A nanobody interface on the glycine cleavage system H protein

A tyrosine in a loop of the bacterial glycine cleavage system H protein marked the site studied here, with all three binding loops of the starting nanobody gathered around it. However reasonable they may seem, the structures and binding effects described were all computed, and none was measured.

Target sequence: MLILDELCYSEEHIWVRREGDHTVTLGITDYAQSELGALSYVELPNEGDEIMPYESFGSIECSRIVTDLYAPLAGHVLEVNEDVIDDPAIINHSPYKEGWVIRAKLSSSDELDRLMSADDYEEYVLDGKL

Starting nanobody: QVQLQESGGGLVQAGGSLRLSCAASGIIIRNAAAAWYRQTPGKQRERIAIISRRGYTYYVDSVKGRFTISRDDAKNTMYLQMNSLIPEDTAVYYCNLRFLERVIARDFWGRGTQVTVSS

Computed backbone of the complex, before any changes:
């Protein structure tokens, strides 16, 4: 299980990288892609769409199971990764690099304060296995 | 079987307060993210308050500062404290728990409780 120290993490297993200028990149954690297995389909939002905590911003399919991607923060979509739409397996092989899913503009800089550090996320994942 | 039961709704005059409760059985609330929704006739259900597993909260602007979501893990119960009520708060209020089975989310809903705010 790889967890990168510089990222923030949500309870729904979305990693968040700060890009500056209130812009963030989002993706699925290494833990989550490993638990799901090989992804066959990814549905992502459109540029300009709003995202809100607790709400779905996309979905993924593995082994005939469809599950939602939940937004870790409030903002709006700037860019989607067309490469992962075309080839979802990129998320399995490179979850933190080529496997990003969206870039978004934050509604407020406070949005990141509520996310977990790498250490908090590791503890959370280990607790959830019990 | 997971069951959620809302209580505490009713009729209240504008400016008044109510405390809604959502008692959970068949699921440990500490392991779930939780939310309150409300719905008026003819409209889509609106999420108004969220509490994460770690205790962080989100509110829509229309209730921020007036409503407080909280939970008591020992009683396996979630609450919505509603202060300074206005007629626009009249709705059916639903509790929702979102439980992650590893990485796959499961939503559980209560039956709803009516809140009516008279002027």
């Amino acid at each position: 299980m790889l967890i990168l120290d510089e990222l923030c993490y949500s309870e729904e297993h979305i990693w968040v990288r700060r890009e500056g200028d209130h812009t963030v990149t989002l993706g699925i954690t290494d833990y989550a892609q490993s638990e799901l297995g090989a992804l066959s389909y990814v549905e992502l939002p459109n540029e300009g769409d709003e995202i809100m905590p607790y709400e779905s911003f996309g979905s993924i399919e593995c082994s005939r199971i469809v599950t939602d991607l939940y937004a870790p923060l409030a903002g709006h979509v700037l860019e989607v990764n067309e490469d992962v739409i075309d080839d979802p397996a990129i998320i399995n092989h490179s979850p933190y690099k080529e496997g990003w899913v969206i870039r978004a503009k934050l509604s407020s800089s406070d949005e990141l304060d509520r996310l977990m550090s790498a250490d908090d996320y590791e503890e959370y994942v280990l607790d959830g296995k019990l | 079987q997971v069951q959620l039961q809302e209580s505490g709704g009713g009729l209240v005059q504008a400016g008044g307060s109510l405390r809604l409760s959502c008692a959970a059985s068949g699921i440990i609330i500490r392991n779930a993210a939780a939310a309150w929704y409300r719905q008026t006739p003819g409209k889509q259900r609106e999420r108004i308050a969220i509490i994460s597993r770690r205790g962080y909260t989100y509110y829509v602007d229309s209730v921020k500062g007036r409503f407080t979501i909280s939970r008591d893990d020992a009683k396996n119960t979630m609450y919505l404290q509603m202060n300074s009520l206005i007629p626009e708060d009249t709705a059916v209020y639903y509790c929702n728990l979102r439980f992650l089975e590893r990485v796959i989310a499961r939503d559980f809903w209560g039956r709803g409780t009516q809140v009516t705010v008279s002027s």

Numbering is sequential along each chain and follows no antibody scheme. Besides meeting that tyrosine, target Tyr54, the binder reached target Glu11 and Asp120 with its CDR2 loop, and target His13, Glu35 and Tyr70 with CDR3. A script made each candidate from the working design, the best so far, and mutations were carried forward only when the candidate improved on it.

The first candidate carried R102P and D107N. Binder Arg102 had formed a salt bridge with target Glu35, while Asp107 grazed target Tyr70. Predicted affinity rose, and both mutations were kept. The proline rested against Glu35 and preserved a backbone hydrogen bond to target His13, while the asparagine remained peripheral. Stiffening of the loop may have outweighed the lost charge pair.

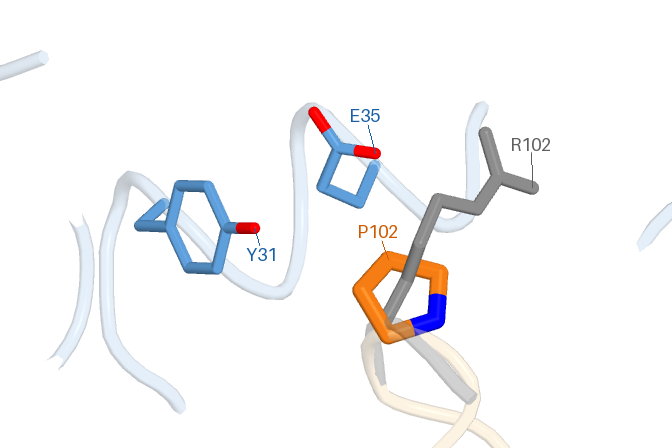
R102P beside target Tyr31 and Glu35, with the old side chain gray, the new one orange and target residues blue. In every panel, a dashed line is a polar contact in that particular model; a bond that most other predictions lack is treated as absent in the text.

Next came R98F and A105L. Binder Arg98 had hydrogen-bonded to the backbone of target Tyr54 and, like Ala105, touched target Tyr70. Computed binding went down sharply. Leucine still met Tyr70, but phenylalanine kept only a contact with Tyr54. Its inability to donate the hydrogen bond probably contributed.

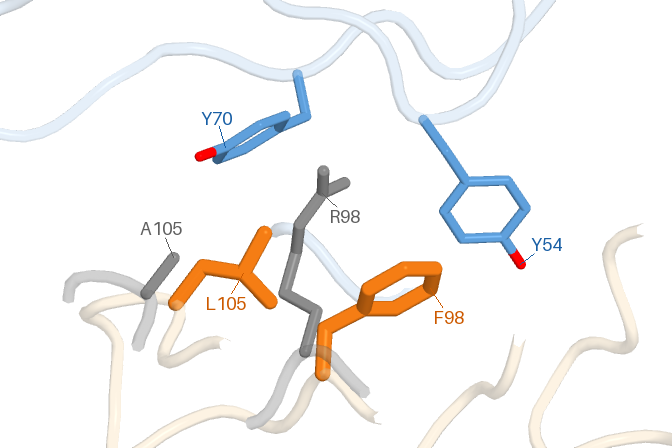
R98F and A105L with target Tyr54 and Tyr70.

L97P and I104T replaced a leucine that brushed target Tyr54 and an isoleucine lying against target Leu36, Ile65 and Thr67. Predicted affinity fell steeply, and no reliable complex emerged. Proline may have distorted the base of CDR3, while threonine offered less nonpolar surface.

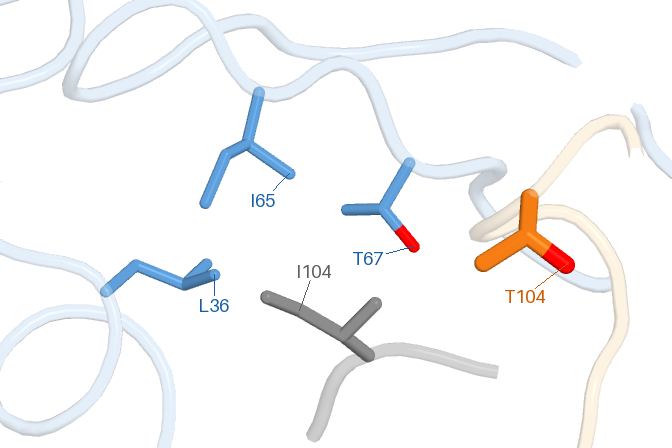
I104T overlaid on the earlier pose, near target Leu36, Ile65 and Thr67.

R53L and Y58D both altered CDR2. Binder Arg53 had contacted target Glu11 and hydrogen-bonded to target Tyr124, whereas Tyr58 scarcely reached target Arg114. The candidate was superior by the score and became the working design. Leucine retained both neighbours and a backbone hydrogen bond to Glu11, suggesting that the bond to Tyr124 was dispensable. Aspartate gained a salt bridge with Arg114, a plausible benefit, although neither mutation was tested alone.

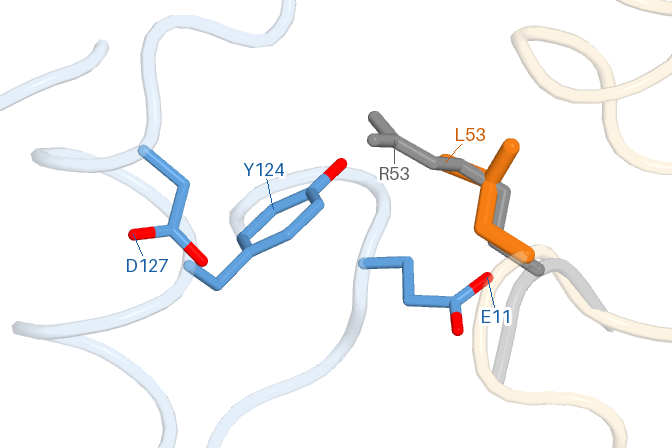
R53L among target Glu11, Tyr124 and Asp127.

R54Y was then paired with R98F. Binder Arg54 had touched target Glu11 and Met116 and formed a salt bridge with Asp120, while binder Arg98 held target Tyr54 and Tyr70. Computed binding went far down, leaving the nanobody's placement uncertain. The aromatic rings presumably could not replace the arginines' polar interactions.

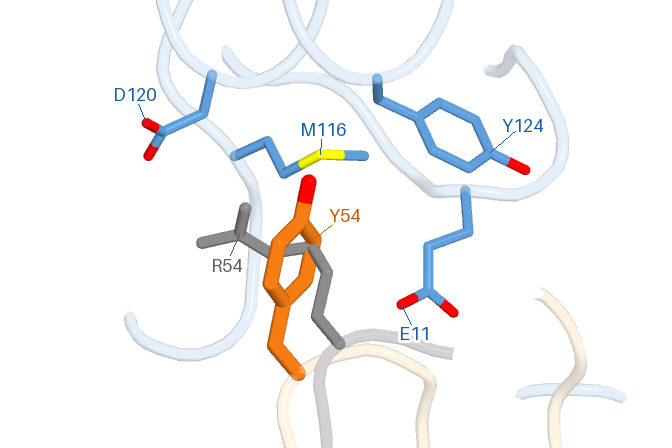
R54Y with target Glu11, Met116, Asp120 and Tyr124.

Another candidate combined S52K, Y56F, L97P and R98V. Binder Ser52 had hydrogen-bonded to target Glu11, Tyr56 leaned on target Arg114, and the other two lay by target Tyr54. It was far inferior by the score and gave no dependable structure. Crowding at the serine's position or disruption of CDR3 could have been responsible.

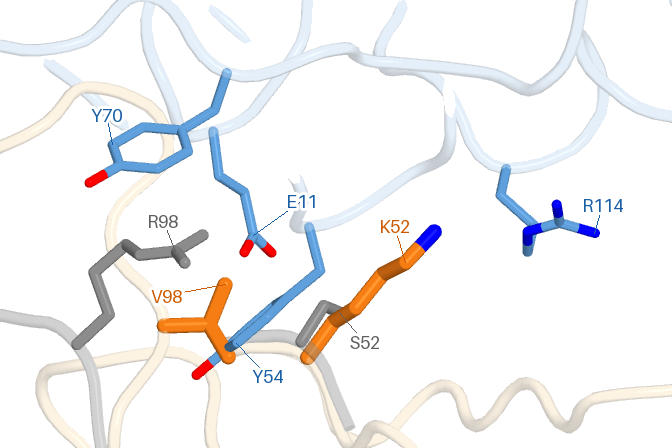
R98V and S52K on the earlier pose, with target Glu11, Tyr54, Tyr70 and Arg114.

I50G and R98F changed two residues that both pressed against target Tyr54. Predicted affinity fell markedly. Glycine made no lasting contact, phenylalanine met target Glu12 and Tyr70, and binder Ala33, Ala35 and Tyr37 all lost hold of Tyr54. The pocket around the tyrosine had apparently come apart.

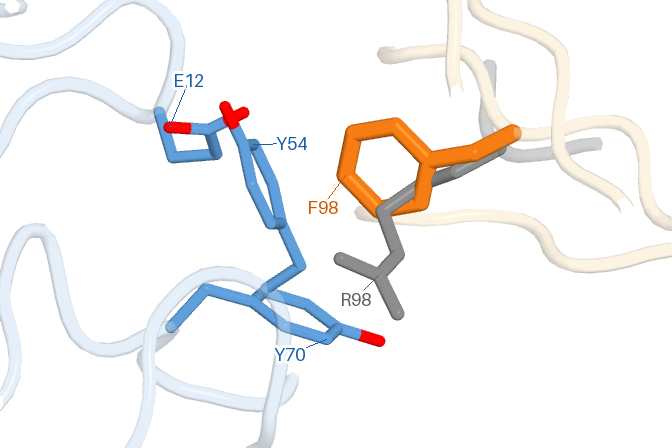
R98F beside target Glu12, Tyr54 and Tyr70.

R98V and V103K altered the same arginine and a valine nestled among target His13, Tyr31, Ala32, Glu35 and Leu36. Computed binding went down greatly, and the complex could not be modelled with confidence. Despite the nearby glutamate, a long, charged lysine probably suited this largely nonpolar niche poorly, compounding the loss of the arginine.

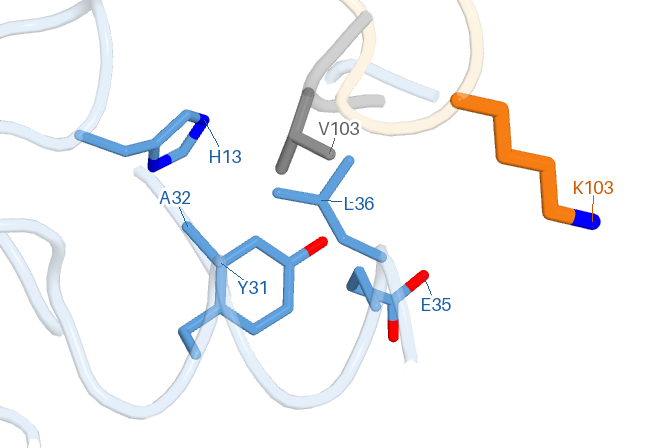
V103K on the earlier pose, amid target His13, Tyr31, Ala32, Glu35 and Leu36.

R54S and Y56D replaced the binder's partner for target Asp120 and the tyrosine beside target Arg114. A large fall in predicted affinity followed, with no trustworthy pose. Removing a positive charge and adding a negative one may have been unfavorable against this acidic target.

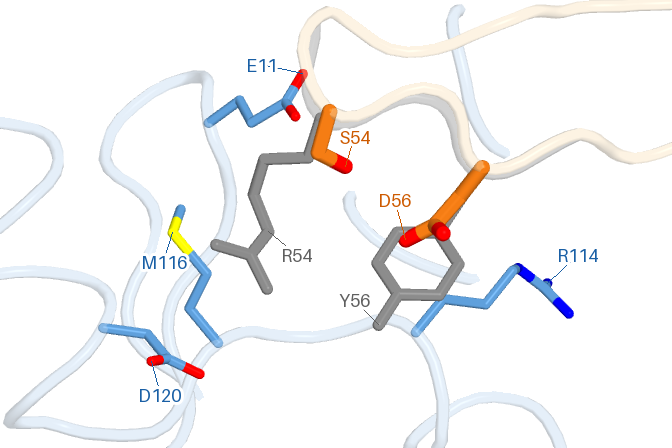
R54S and Y56D on the earlier pose, with target Glu11, Arg114, Met116 and Asp120.

S52R, Y56W, N96W and L100S arrived together. The first three positions had engaged target Glu11, Arg114 and Tyr54, respectively, while binder Leu100 was marginal. By the score, the candidate was much inferior. The new arginine formed a salt bridge with Glu11 but approached the like charge of Arg114, and binder Trp96 lost the asparagine's hydrogen bonds to Tyr54. Repulsion and excess bulk probably outweighed the gain.

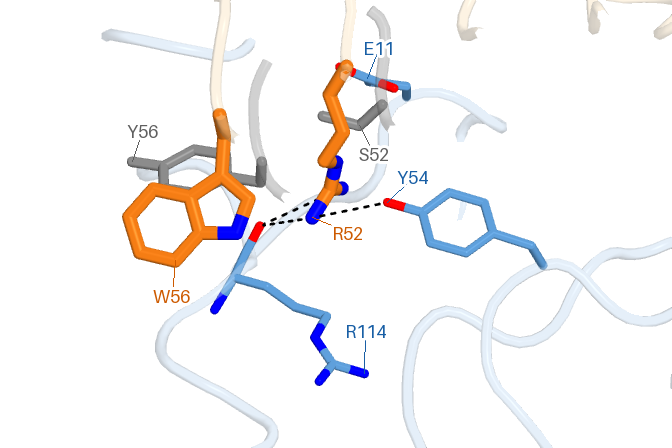
S52R and Y56W near target Glu11, Tyr54 and Arg114.

The next candidate carried A32T, A33I, Y56H and I104V. Binder Ala32 had no stable contact, Ala33 made a backbone hydrogen bond to target Tyr54, Tyr56 touched target Arg114, and Ile104 covered target Leu36, Ile65 and Thr67. Computed binding went up, and all four mutations entered the working design. Binder Ile33 now lay against target Glu12 and Tyr54, and binder Arg98 gained a salt bridge with Glu12. The valine retained Ile65 and Thr67, while threonine and histidine had no steady partners. A closer fit around Glu12 may explain the gain.

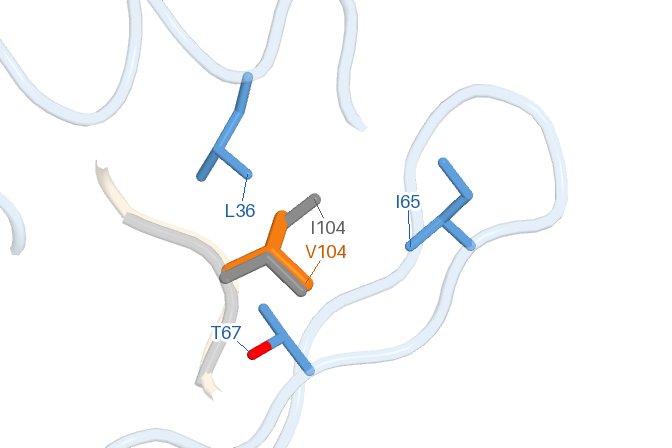
I104V against target Leu36, Ile65 and Thr67.

L100V and A105N changed a leucine on target Glu12 and an alanine that touched target Tyr70 and made a backbone hydrogen bond to Thr67. Predicted affinity fell. Valine kept its contact, but asparagine only skimmed the surface, and neighbouring binder residues lost contacts with target His13 and Thr67. The larger, polar side chain may have unseated the loop.

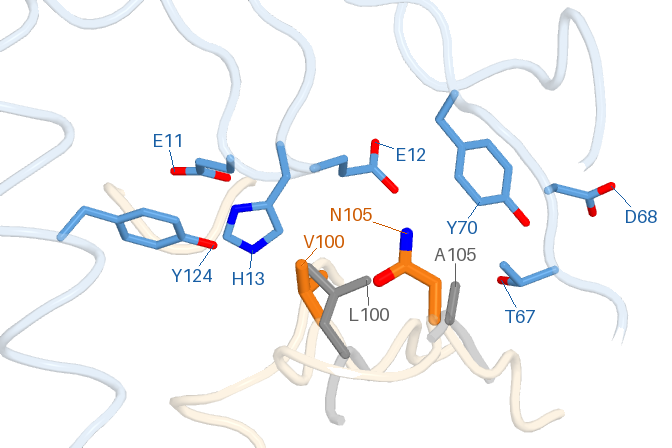
L100V and A105N with target residues including Glu12, His13, Thr67 and Tyr70.

S52R and V104K replaced the serine bonded to target Glu11 and the valine on target Ile65 and Thr67. The result was far inferior by the score, with no well-defined binding mode. Both sites may have been ill suited to long, charged side chains.

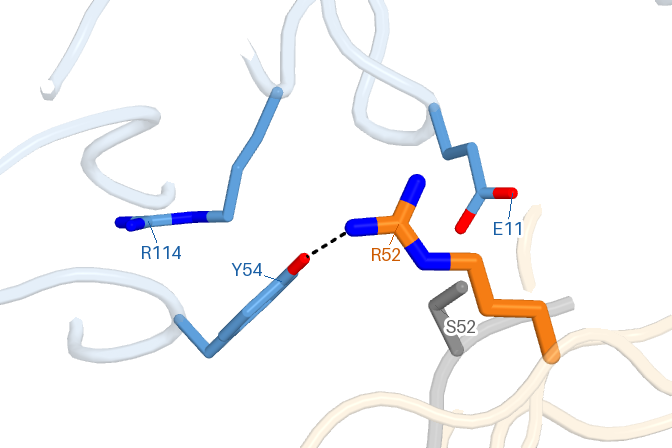
S52R beside target Glu11, Tyr54 and Arg114.

S52K and P102Y changed that serine again, along with the proline against target Glu35. Computed binding went down substantially. Lysine touched target Glu11 without the serine's hydrogen bond, and tyrosine hardly reached Glu35 and lost the backbone bond to target His13. Both losses plausibly contributed.

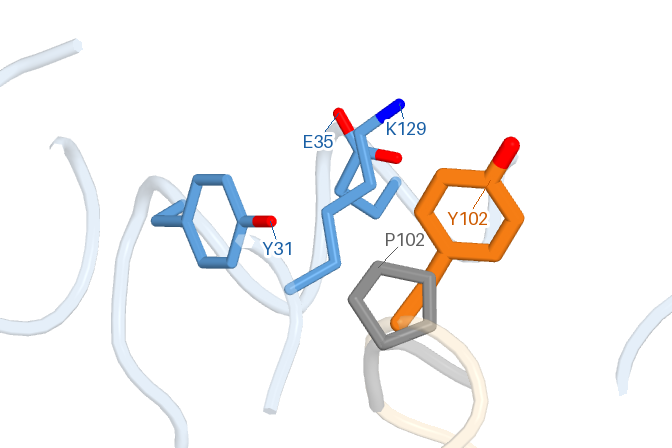
P102Y with target Tyr31, Glu35 and Lys129.

P102V and V104S altered the same proline and the valine covering target Ile65 and Thr67. This candidate was inferior by the score. Binder Val102 still met target Glu35 but lacked the bond to target His13, and serine made only glancing contact. A looser loop with less nonpolar surface was a likely cause.

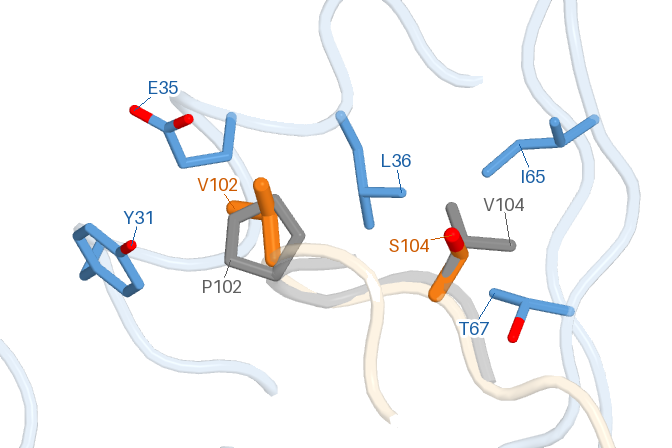
P102V and V104S near target Tyr31, Glu35, Leu36, Ile65 and Thr67.

I50V, R98W, P102K and V104A affected residues contacting target Tyr54, Glu12, Glu35 and Ile65, respectively. Predicted affinity fell heavily. Without a credible pose, contacts could not explain the result, although tryptophan could not have preserved the salt bridge to Glu12.

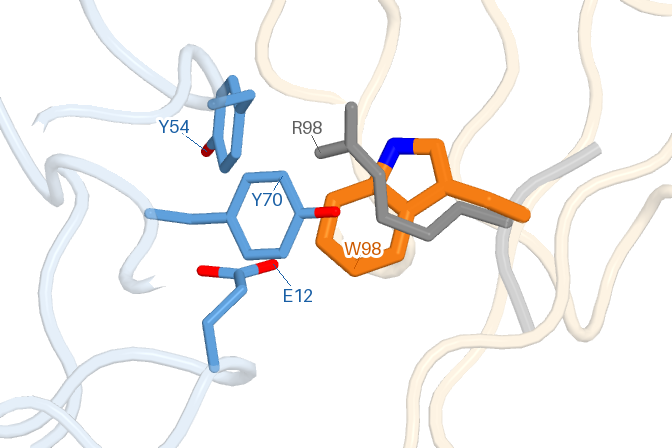
R98W among target Glu12, Tyr54 and Tyr70.

L53Y, R98I, V103M and V104Y replaced the leucine on target Tyr124, the arginine paired with target Glu12, and the valines against target Tyr31 and Ile65. Computed binding went down by a wide margin, and no convincing complex was obtained. Enlarging three fitted side chains while removing the arginine may have been more than the interface could accommodate.

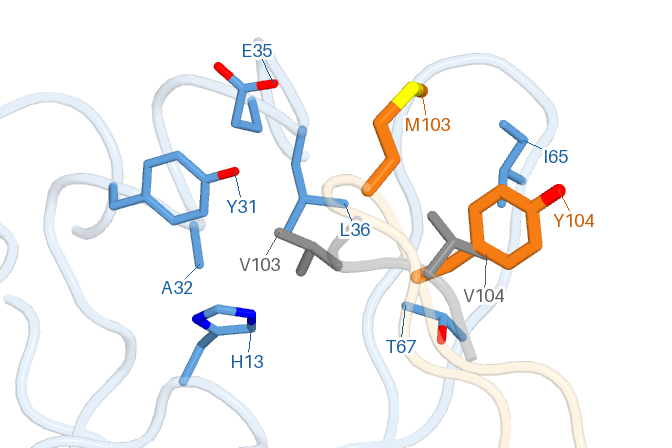
V103M and V104Y on the earlier pose, with target residues including His13, Tyr31, Ile65 and Thr67.

The best design overall therefore carried A32T, A33I, R53L, Y56H, Y58D, R102P, I104V and D107N. It was far superior to the start by the score, and its interface was predicted with confidence.

Final sequence: QVQLQESGGGLVQAGGSLRLSCAASGIIIRNTIAAWYRQTPGKQRERIAIISLRGHTDYVDSVKGRFTISRDDAKNTMYLQMNSLIPEDTAVYYCNLRFLEPVVARNFWGRGTQVTVSS

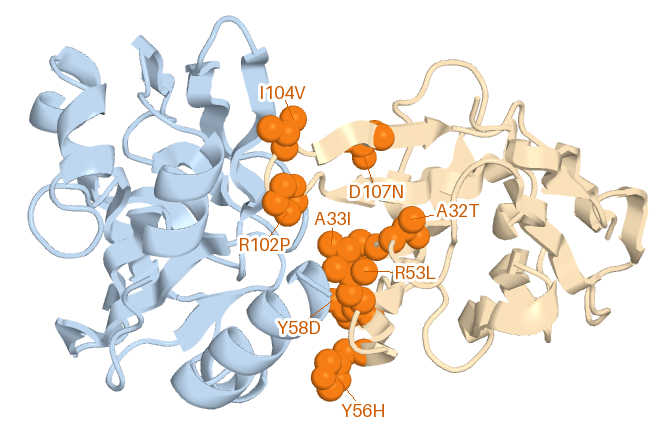
The final complex, with the target pale blue, the binder pale orange and side chains that differ from the start as orange spheres.

Taken together, the predictions favored enclosing target Tyr54 with binder Ile33, Ile50 and framework Arg47. They also favored arginine at binder position 98, where one side chain linked target Glu12, Tyr70 and the backbone of Tyr54. Every candidate lacking it fared far worse, although it was never changed alone. In CDR2, the preferred arrangement was a small hydrogen-bonding Ser52 for target Glu11, a nonpolar Leu53 against target Tyr124, and a positive Arg54 for target Asp120.

Along CDR3, the predictions favored compact nonpolar residues: Pro102 with its backbone bonded to target His13, Val103 against the target helix bearing Tyr31 and Leu36, Val104 on target Ile65 and Thr67, and Ala105 beside target Tyr70. With the caveat that mutations always came in groups, they argued against long basic side chains at binder position 52, glycine at 50, proline at 97, and polar or much larger replacements from 103 to 105.